# A helical minibinder against an outer membrane beta-barrel

The target is an outer membrane beta-barrel protein from Alphaproteobacteria.

Target sequence: MFSALLLALPATPVLAGEATGGPRAELRGGVAWSEDHTDPVAGVAAGYDFDLGDHTFLGAEISGEKILAEDTFVELALTARLGTAVSKKGSVFANGGYTFTHHGDGPHVGLGYEHHLGHGGTYISAEYRHVFVDHHETNAITIGIGTFF

Starting binder, 80 residues: ESPMMRYLKSIIRAIAEIVDDPEDVAAIGIMLFVVMMAAQKAKEKEKGLDDDDEAEKRREEEARDFGEFMYDYLKSALSN

Backbone model:
Amino acid sequence: MFSALLLALPATPVLAGEATGGPRAELRGGVAWSEDHTDPVAGVAAGYDFDLGDHTFLGAEISGEKILAEDTFVELALTARLGTAVSKKGSVFANGGYTFTHHGDGPHVGLGYEHHLGHGGTYISAEYRHVFVDHHETNAITIGIGTFF
Amino acid sequence: ESPMMRYLKSIIRAIAEIVDDPEDVAAIGIMLFVVMMAAQKAKEKEKGLDDDDEAEKRREEEARDFGEFMYDYLKSALSN
Repeated sequence: MFSALLLALPATPVLAGEATGGPRAELRGGVAWSEDHTDPVAGVAAGYDFDLGDHTFLGAEISGEKILAEDTFVELALTARLGTAVSKKGSVFANGGYTFTHHGDGPHVGLGYEHHLGHGGTYISAEYRHVFVDHHETNAITIGIGTFF
Repeated sequence: ESPMMRYLKSIIRAIAEIVDDPEDVAAIGIMLFVVMMAAQKAKEKEKGLDDDDEAEKRREEEARDFGEFMYDYLKSALSN
């Protein structure tokens, strides 16, 4: 069985979605744009956040997003995120990762804010993301609704 | 007032009917407003209109209108 160090990871970050730890799932919607056009976007994400202490968290996420326009496909993304609480209910985060599109692959970066609602694990978030794919750079701003469970 | 601002205010009022904490309503409302303004600016940039003085004045007026709306909401919600 595992060491006492595993038991020292506090269970409290998992108890109520107010903490920045544990598994999460999120639905997203917003707008995506490039130099030439602006279209709506929708997606889903699942991830896991680790509580680093001092109101800081490090997370991993997998997501699928689709720009809701003609001739688009679901884009897959793998993301690491690093964030910190800035109020009783709110956290800011920066993220980075890699996005796979039908035009090619590329890194992405983003910034966001996450606001925890009530006493459950439910939250709402806003994120700006920029995807660096050669000749097809995209920006997105989304609102997400999610939960820690 | 633009149609988008009217819709945004209606959405925030609906959220206020089901969310009890005024801080949560304000956070959600501000996030929705920021997304709306970013979407409008991205659309204007796509059409080459984002440097237009009238576009900037419209965005400033909408920001002021939204600020008054949220102030009135918070003032009312926190007085009770």

The binder lays helix 2 across the target's strands. At one end, binder D21 and D24 form salt bridges with target K89. In the middle, binder A27, I28, M31, V35, A38 and A39 cover a largely nonpolar patch that includes target Y113, I124, I141 and I143. At the other end, binder A42, K43 and E46 meet target W33 and D36 through T38.

All structures and binding effects here come from computation, not from measurement.

## The face of helix 2

Q: Binder A27 rests on target H115, and binder A39 on target V31. What's the verdict on A27→V with A39→D?

A: Favourable: predicted binding improves greatly, and this candidate becomes the current lead. V27 reaches target Y113 as well as H115, while D39 stays on target V31. Binder M31, V34 and A42 gain contacts, and V35 loses target I141. Valine plausibly fills space that alanine leaves empty, but neither mutation is tested alone.

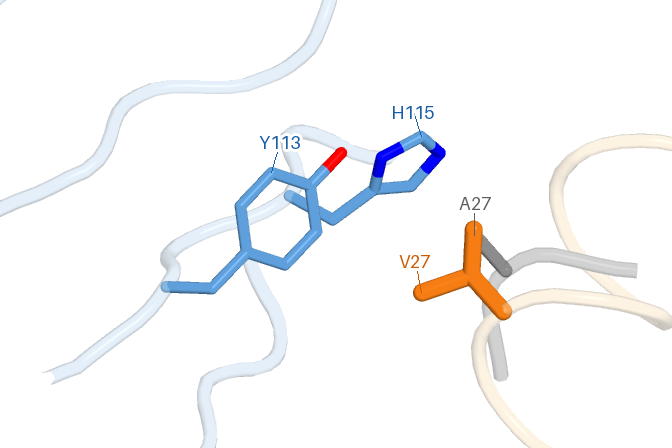
A27→V beside target Y113 and H115, with the old side chain gray, the new one orange and target residues blue. Throughout, dashed lines are the polar contacts of just the one model drawn; a bond that most other predictions lack is treated as absent in the text.

Q: Binder D24 pairs with target K89, hydrogen-bonds to H115 and touches L117, while binder I28 sits on target I124. Do D24→L and I28→L make the association less stable?

A: Yes, far less stable in the prediction, so the lead stays. No reliable pose emerges. Leucine can supply neither of aspartate's polar bonds, a likely cost, though the reshaped position 28 may contribute.

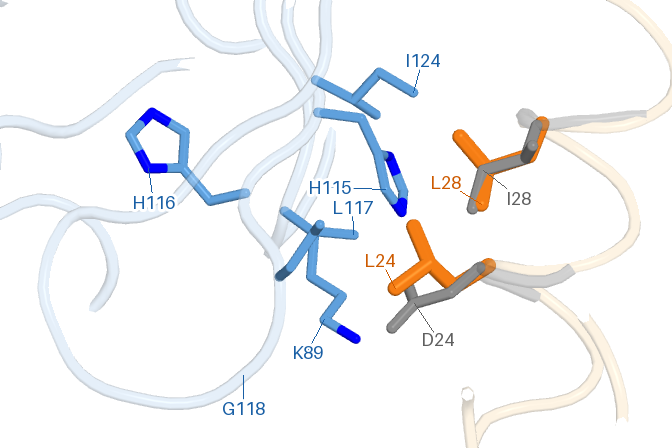
D24→L and I28→L overlaid on the lead's pose, near target K89, H115, L117 and I124.

Q: Binder D24 and I28 have those same partners, D39 touches target V31, and A42 touches target W33 and T38. Tell me plainly whether D24→M, I28→L, D39→N and A42→V help or harm.

A: They harm predicted binding severely and are dropped. The binder's placement becomes uncertain. Methionine also lacks the charge to pair with target K89, but any of the four mutations could matter.

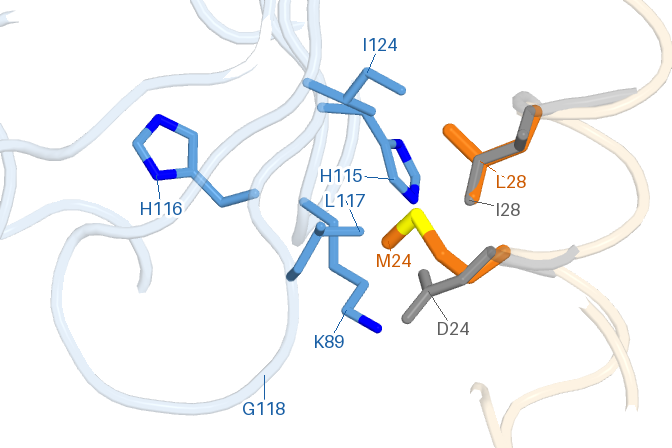
D24→M and I28→L overlaid on the lead's pose, near target K89, H115, L117 and I124.

Q: Binder V34 lies against target I141, and binder Q40 has no lasting partner. What's the verdict on V34→L with Q40→E?

A: Neutral. Predicted binding is about the same, and the lead stays. Neither new residue holds a target contact, which suggests that position 34's contact is dispensable.

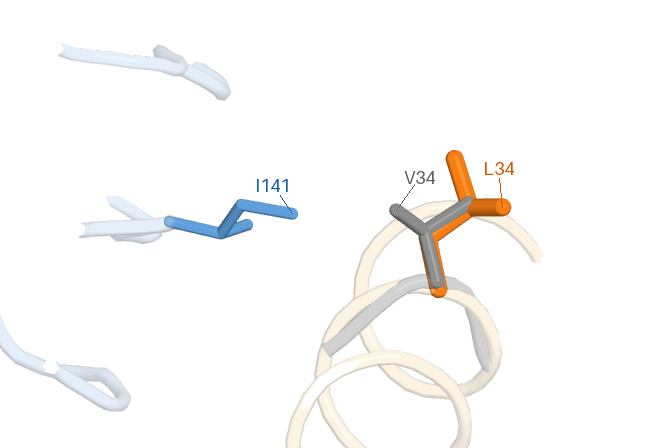
V34→L beside target I141.

Q: Binder V27 sits on target Y113 and H115, and binder E46 on target D36 and H37. Do V27→Y and E46→L destabilize the association?

A: Yes, sharply in the model, and both are discarded. No trustworthy pose remains. Tyrosine may be too bulky between the two target rings, and leucine may suit the polar loop poorly.

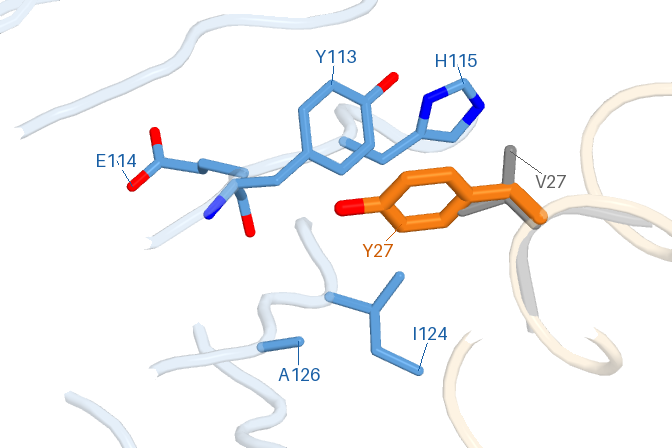
V27→Y overlaid on the lead's pose, near target Y113, H115 and I124.

## The ends and flanks of the contact

Q: Binder D39 touches target V31, and binder E46 touches target D36 and H37. Plainly, do D39→E and E46→M help or harm?

A: They harm, with a large predicted loss, so the lead stands. Both new side chains keep the old partners, so the contacts don't explain the drop.

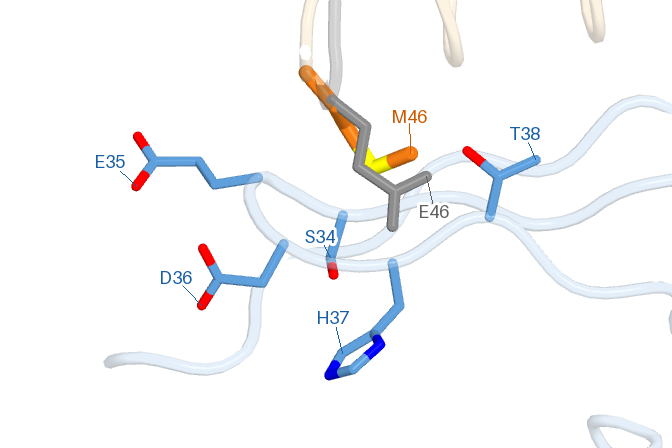
E46→M beside target D36, H37 and T38.

Q: Binder D24 bonds to target K89 and H115, and binder L32 rests on target I143. What's the verdict on D24→N with L32→K?

A: Unfavourable, with much weaker predicted binding and no dependable pose. Neither is kept. Asparagine has aspartate's shape without its charge, while lysine brings a charge to a nonpolar contact. Either could be responsible.

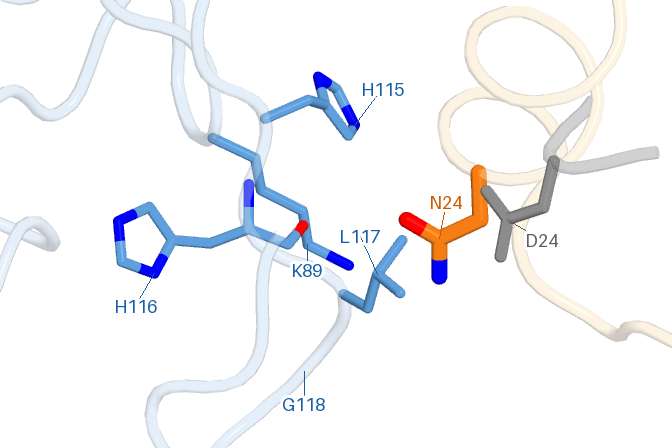
D24→N beside target K89, H115 and L117.

Q: Binder D21 pairs with target K89, E23 touches target H115, V35 touches target I143, and A42 touches target W33 and T38. Do D21→S, E23→D, V35→L and A42→E make the association less stable?

A: Yes, it is predicted to be less stable, and the lead is unchanged. S21 only grazes target K89, which D23 now pairs with. L35 spreads over target G30, V31, I141 and I143, and E42 hydrogen-bonds to target W33. However, binder V34 and A38 lose target I141. The larger side chains may shift the helix, so added contacts need not mean a better fit.

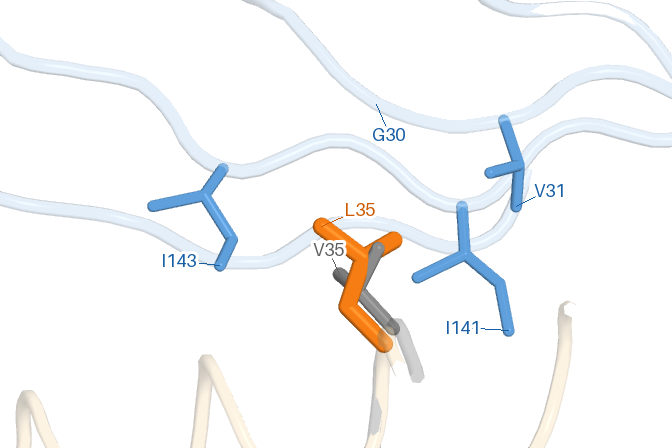
V35→L among target G30, V31, I141 and I143.

Q: Binder L32 touches target I143, and binder K43 touches target T38. Tell me plainly whether L32→V and K43→F help or harm.

A: They harm predicted binding and are left behind. V32 still reaches target I143, but F43 scarcely meets target T38. Binder V34 loses target I141, while binder E46 gains a hydrogen bond to the backbone of target T38. Thinner packing at either mutated site may be the cause.

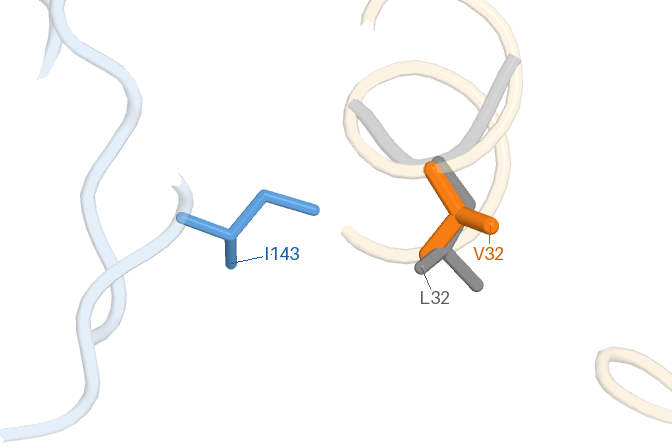
L32→V beside target I143.

Q: Binder E23 lies on target H115, and binder L32 on target I143. What's the verdict on E23→A with L32→A?

A: Unfavourable: predicted binding falls steeply, and the lead stays. The model cannot place the binder with confidence. Both mutations trim a contacting side chain to a methyl group, probably removing useful surface.

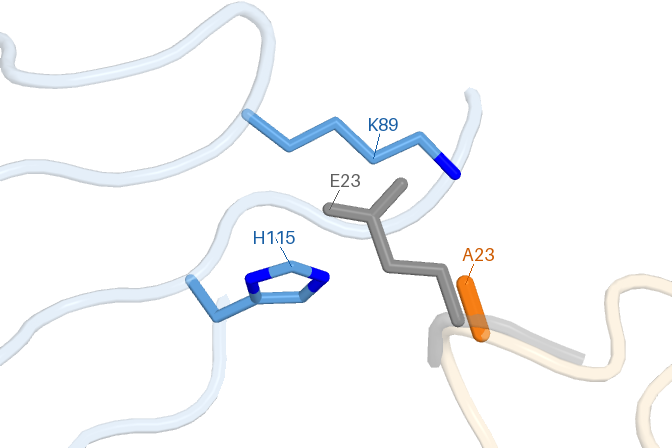
E23→A near target K89 and H115.

## The nonpolar middle and its surroundings

Q: Binder D21 pairs with target K89, and binder M31 spans target Y113, I124, S125, A126 and I143. Do D21→E and M31→R loosen the association?

A: Yes, it is predicted to be far less stable, and both are rejected. No clear pose is found. D21→E preserves the charge, so arginine in the nonpolar centre is the likelier cause, though it is not isolated.

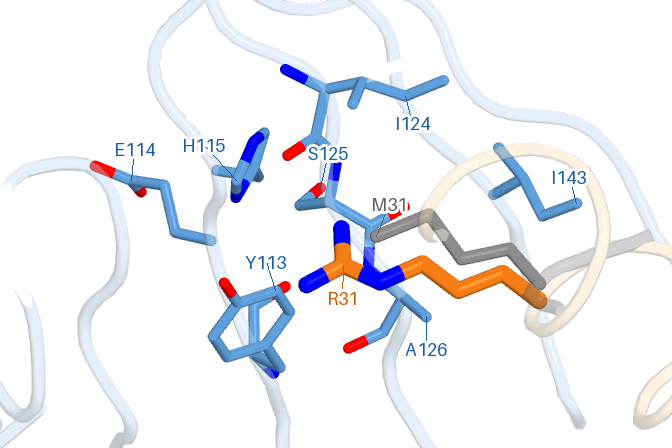
M31→R overlaid on the lead's pose, among target Y113, I124, A126 and I143.

Q: Binder E17, in helix 1, has no lasting target contact, and binder L32 rests on target I143. Plainly, do E17→S and L32→F help or harm?

A: They help predicted binding, and this candidate becomes the current lead. S17 makes no steady contact, while F32 stays on target I143. A broad ring may cover that isoleucine better, consistent with the losses in candidates carrying valine, alanine or lysine here. An indirect effect of S17 remains possible.

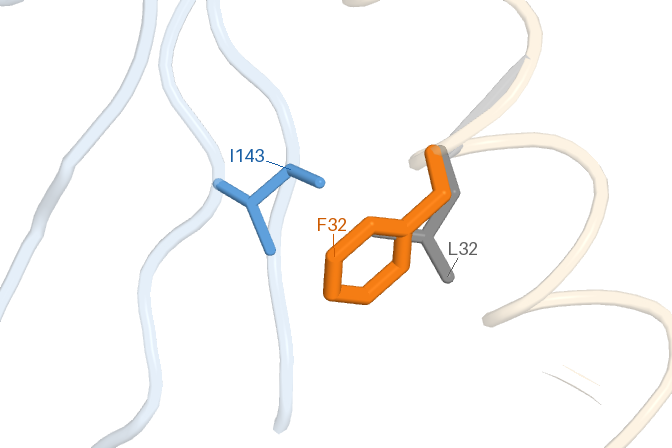
L32→F beside target I143.

Q: Binder V27 touches target H115, A38 grazes target V31 and I141, D39 touches target V31, and E46 touches target D36 and H37. What's the verdict on V27→S, A38→R, D39→E and E46→K?

A: Unfavourable, with far weaker predicted binding, so none is kept. The pose becomes unreliable. Serine gives up nonpolar bulk, arginine may crowd the strands, and lysine reverses a charge. Their effects cannot be separated.

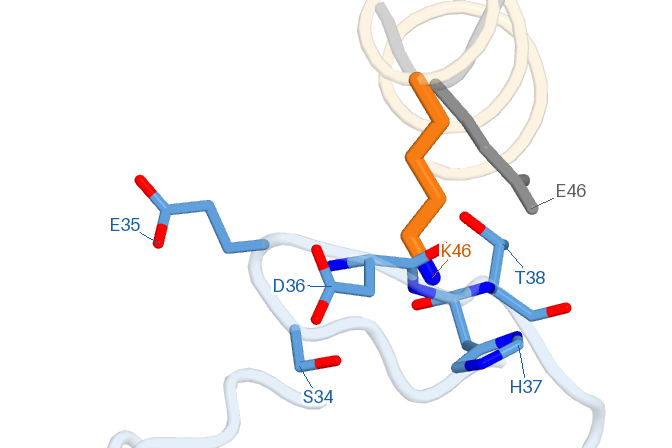
E46→K overlaid on the lead's pose, near target D36, H37 and T38.

Q: Binder D24 bonds to target K89 and H115, and binder A38, D39 and E46 have the partners just described. Do D24→V, A38→S, D39→N and E46→G make the association less stable?

A: Yes, much less stable by computation, and the lead holds. Again there is no convincing pose. Every candidate lacking D24 fares this way, which points to its charge, although each carries other mutations. Glycine may also weaken the helix.

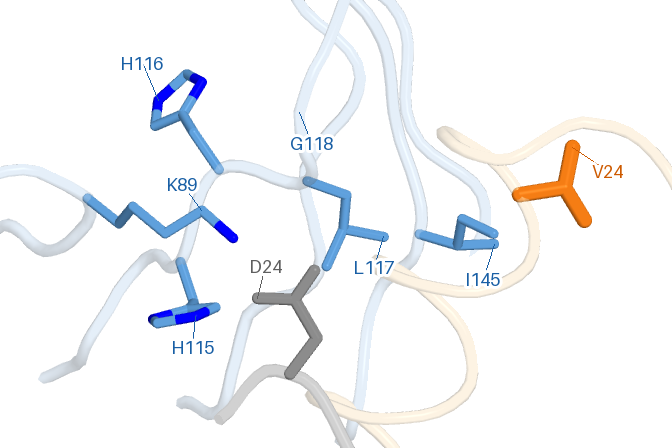
D24→V overlaid on the lead's pose, near target K89, H115 and L117.

Q: Binder V34 touches target I141, and binder S76, in helix 3, has no steady partner. Tell me plainly whether V34→L and S76→K help or harm.

A: Neither, really. Predicted binding is about level, and the lead stays. Neither L34 nor K76 holds a target contact, again suggesting that position 34 is peripheral.

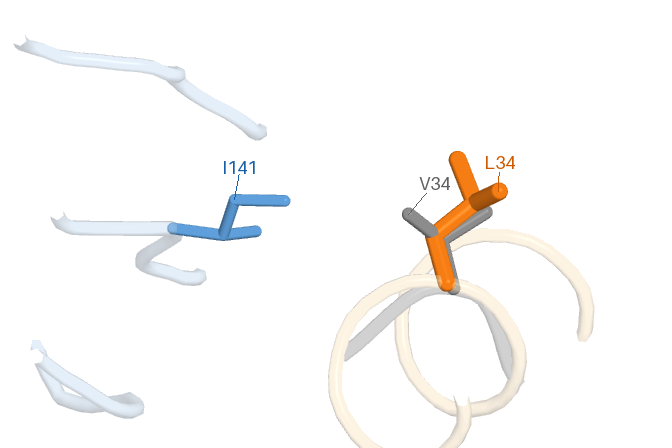
V34→L beside target I141.

Q: Binder V34 touches target I141, while binder Y7, Q40 and D50 have no lasting target contacts. What's the verdict on Y7→R, V34→L, Q40→E and D50→E?

A: Favourable: predicted binding improves, and all four enter the current lead. L34 only brushes target I141, which binder V35 now regains. The other three stay off the target. V34→L with Q40→E is neutral in an earlier lead, so R7, E50 or the combination may act indirectly. The contacts leave the cause unclear.

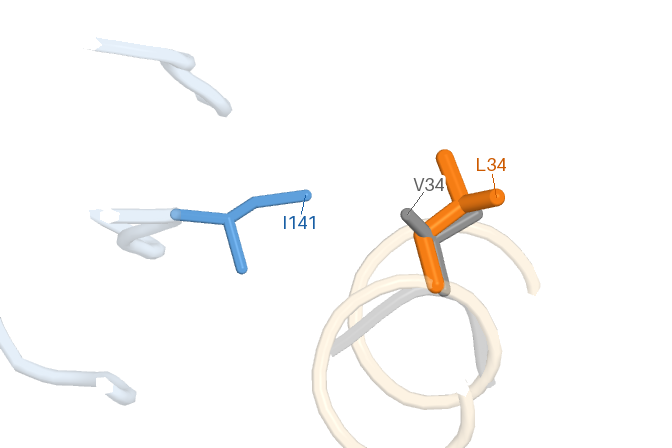
V34→L beside target I141.

## What this target wants

That last candidate is the best overall, with a confidently modelled interface and far better predicted binding than the start. It carries Y7→R, E17→S, A27→V, L32→F, V34→L, A39→D, Q40→E and D50→E.

Final binder: ESPMMRRLKSIIRAIASIVDDPEDVAVIGIMFFLVMMADEKAKEKEKGLEDDDEAEKRREEEARDFGEFMYDYLKSALSN

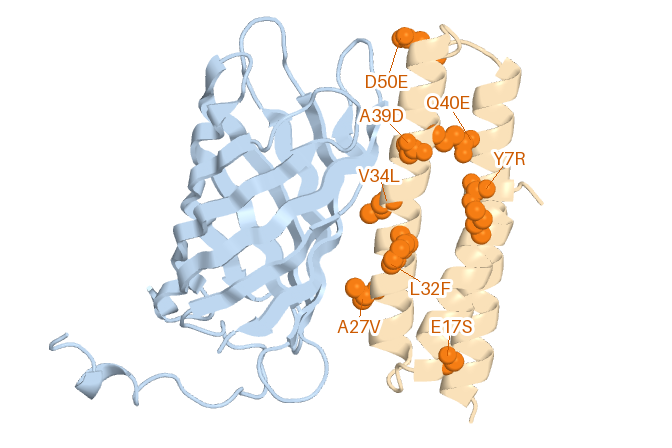
The final complex, with the target pale blue, the binder pale orange and side chains that differ from the start as orange spheres.

The predictions favor a helix with a nonpolar middle and polar ends, though mutations always come in groups, so each position's preference is an inference. At one end, they favor acidic binder D21 and D24 facing target K89, with E23 and D24 against target H115. In the middle, they favor compact V27 on target Y113 and H115, I28 on target I124, flexible M31 across the strands, and F32 and V35 on target I143. Farther along, they favor small A38 and A42 by target W33, D39 on target V31, K43 on target T38, and E46 against target D36 and H37. Binder position 34 accepts valine or leucine.

The predictions disfavor candidates that remove the charge at binder position 24, put a positive charge at 31, 32 or 38, shrink 32, place tyrosine or serine at 27, or replace D39 or E46.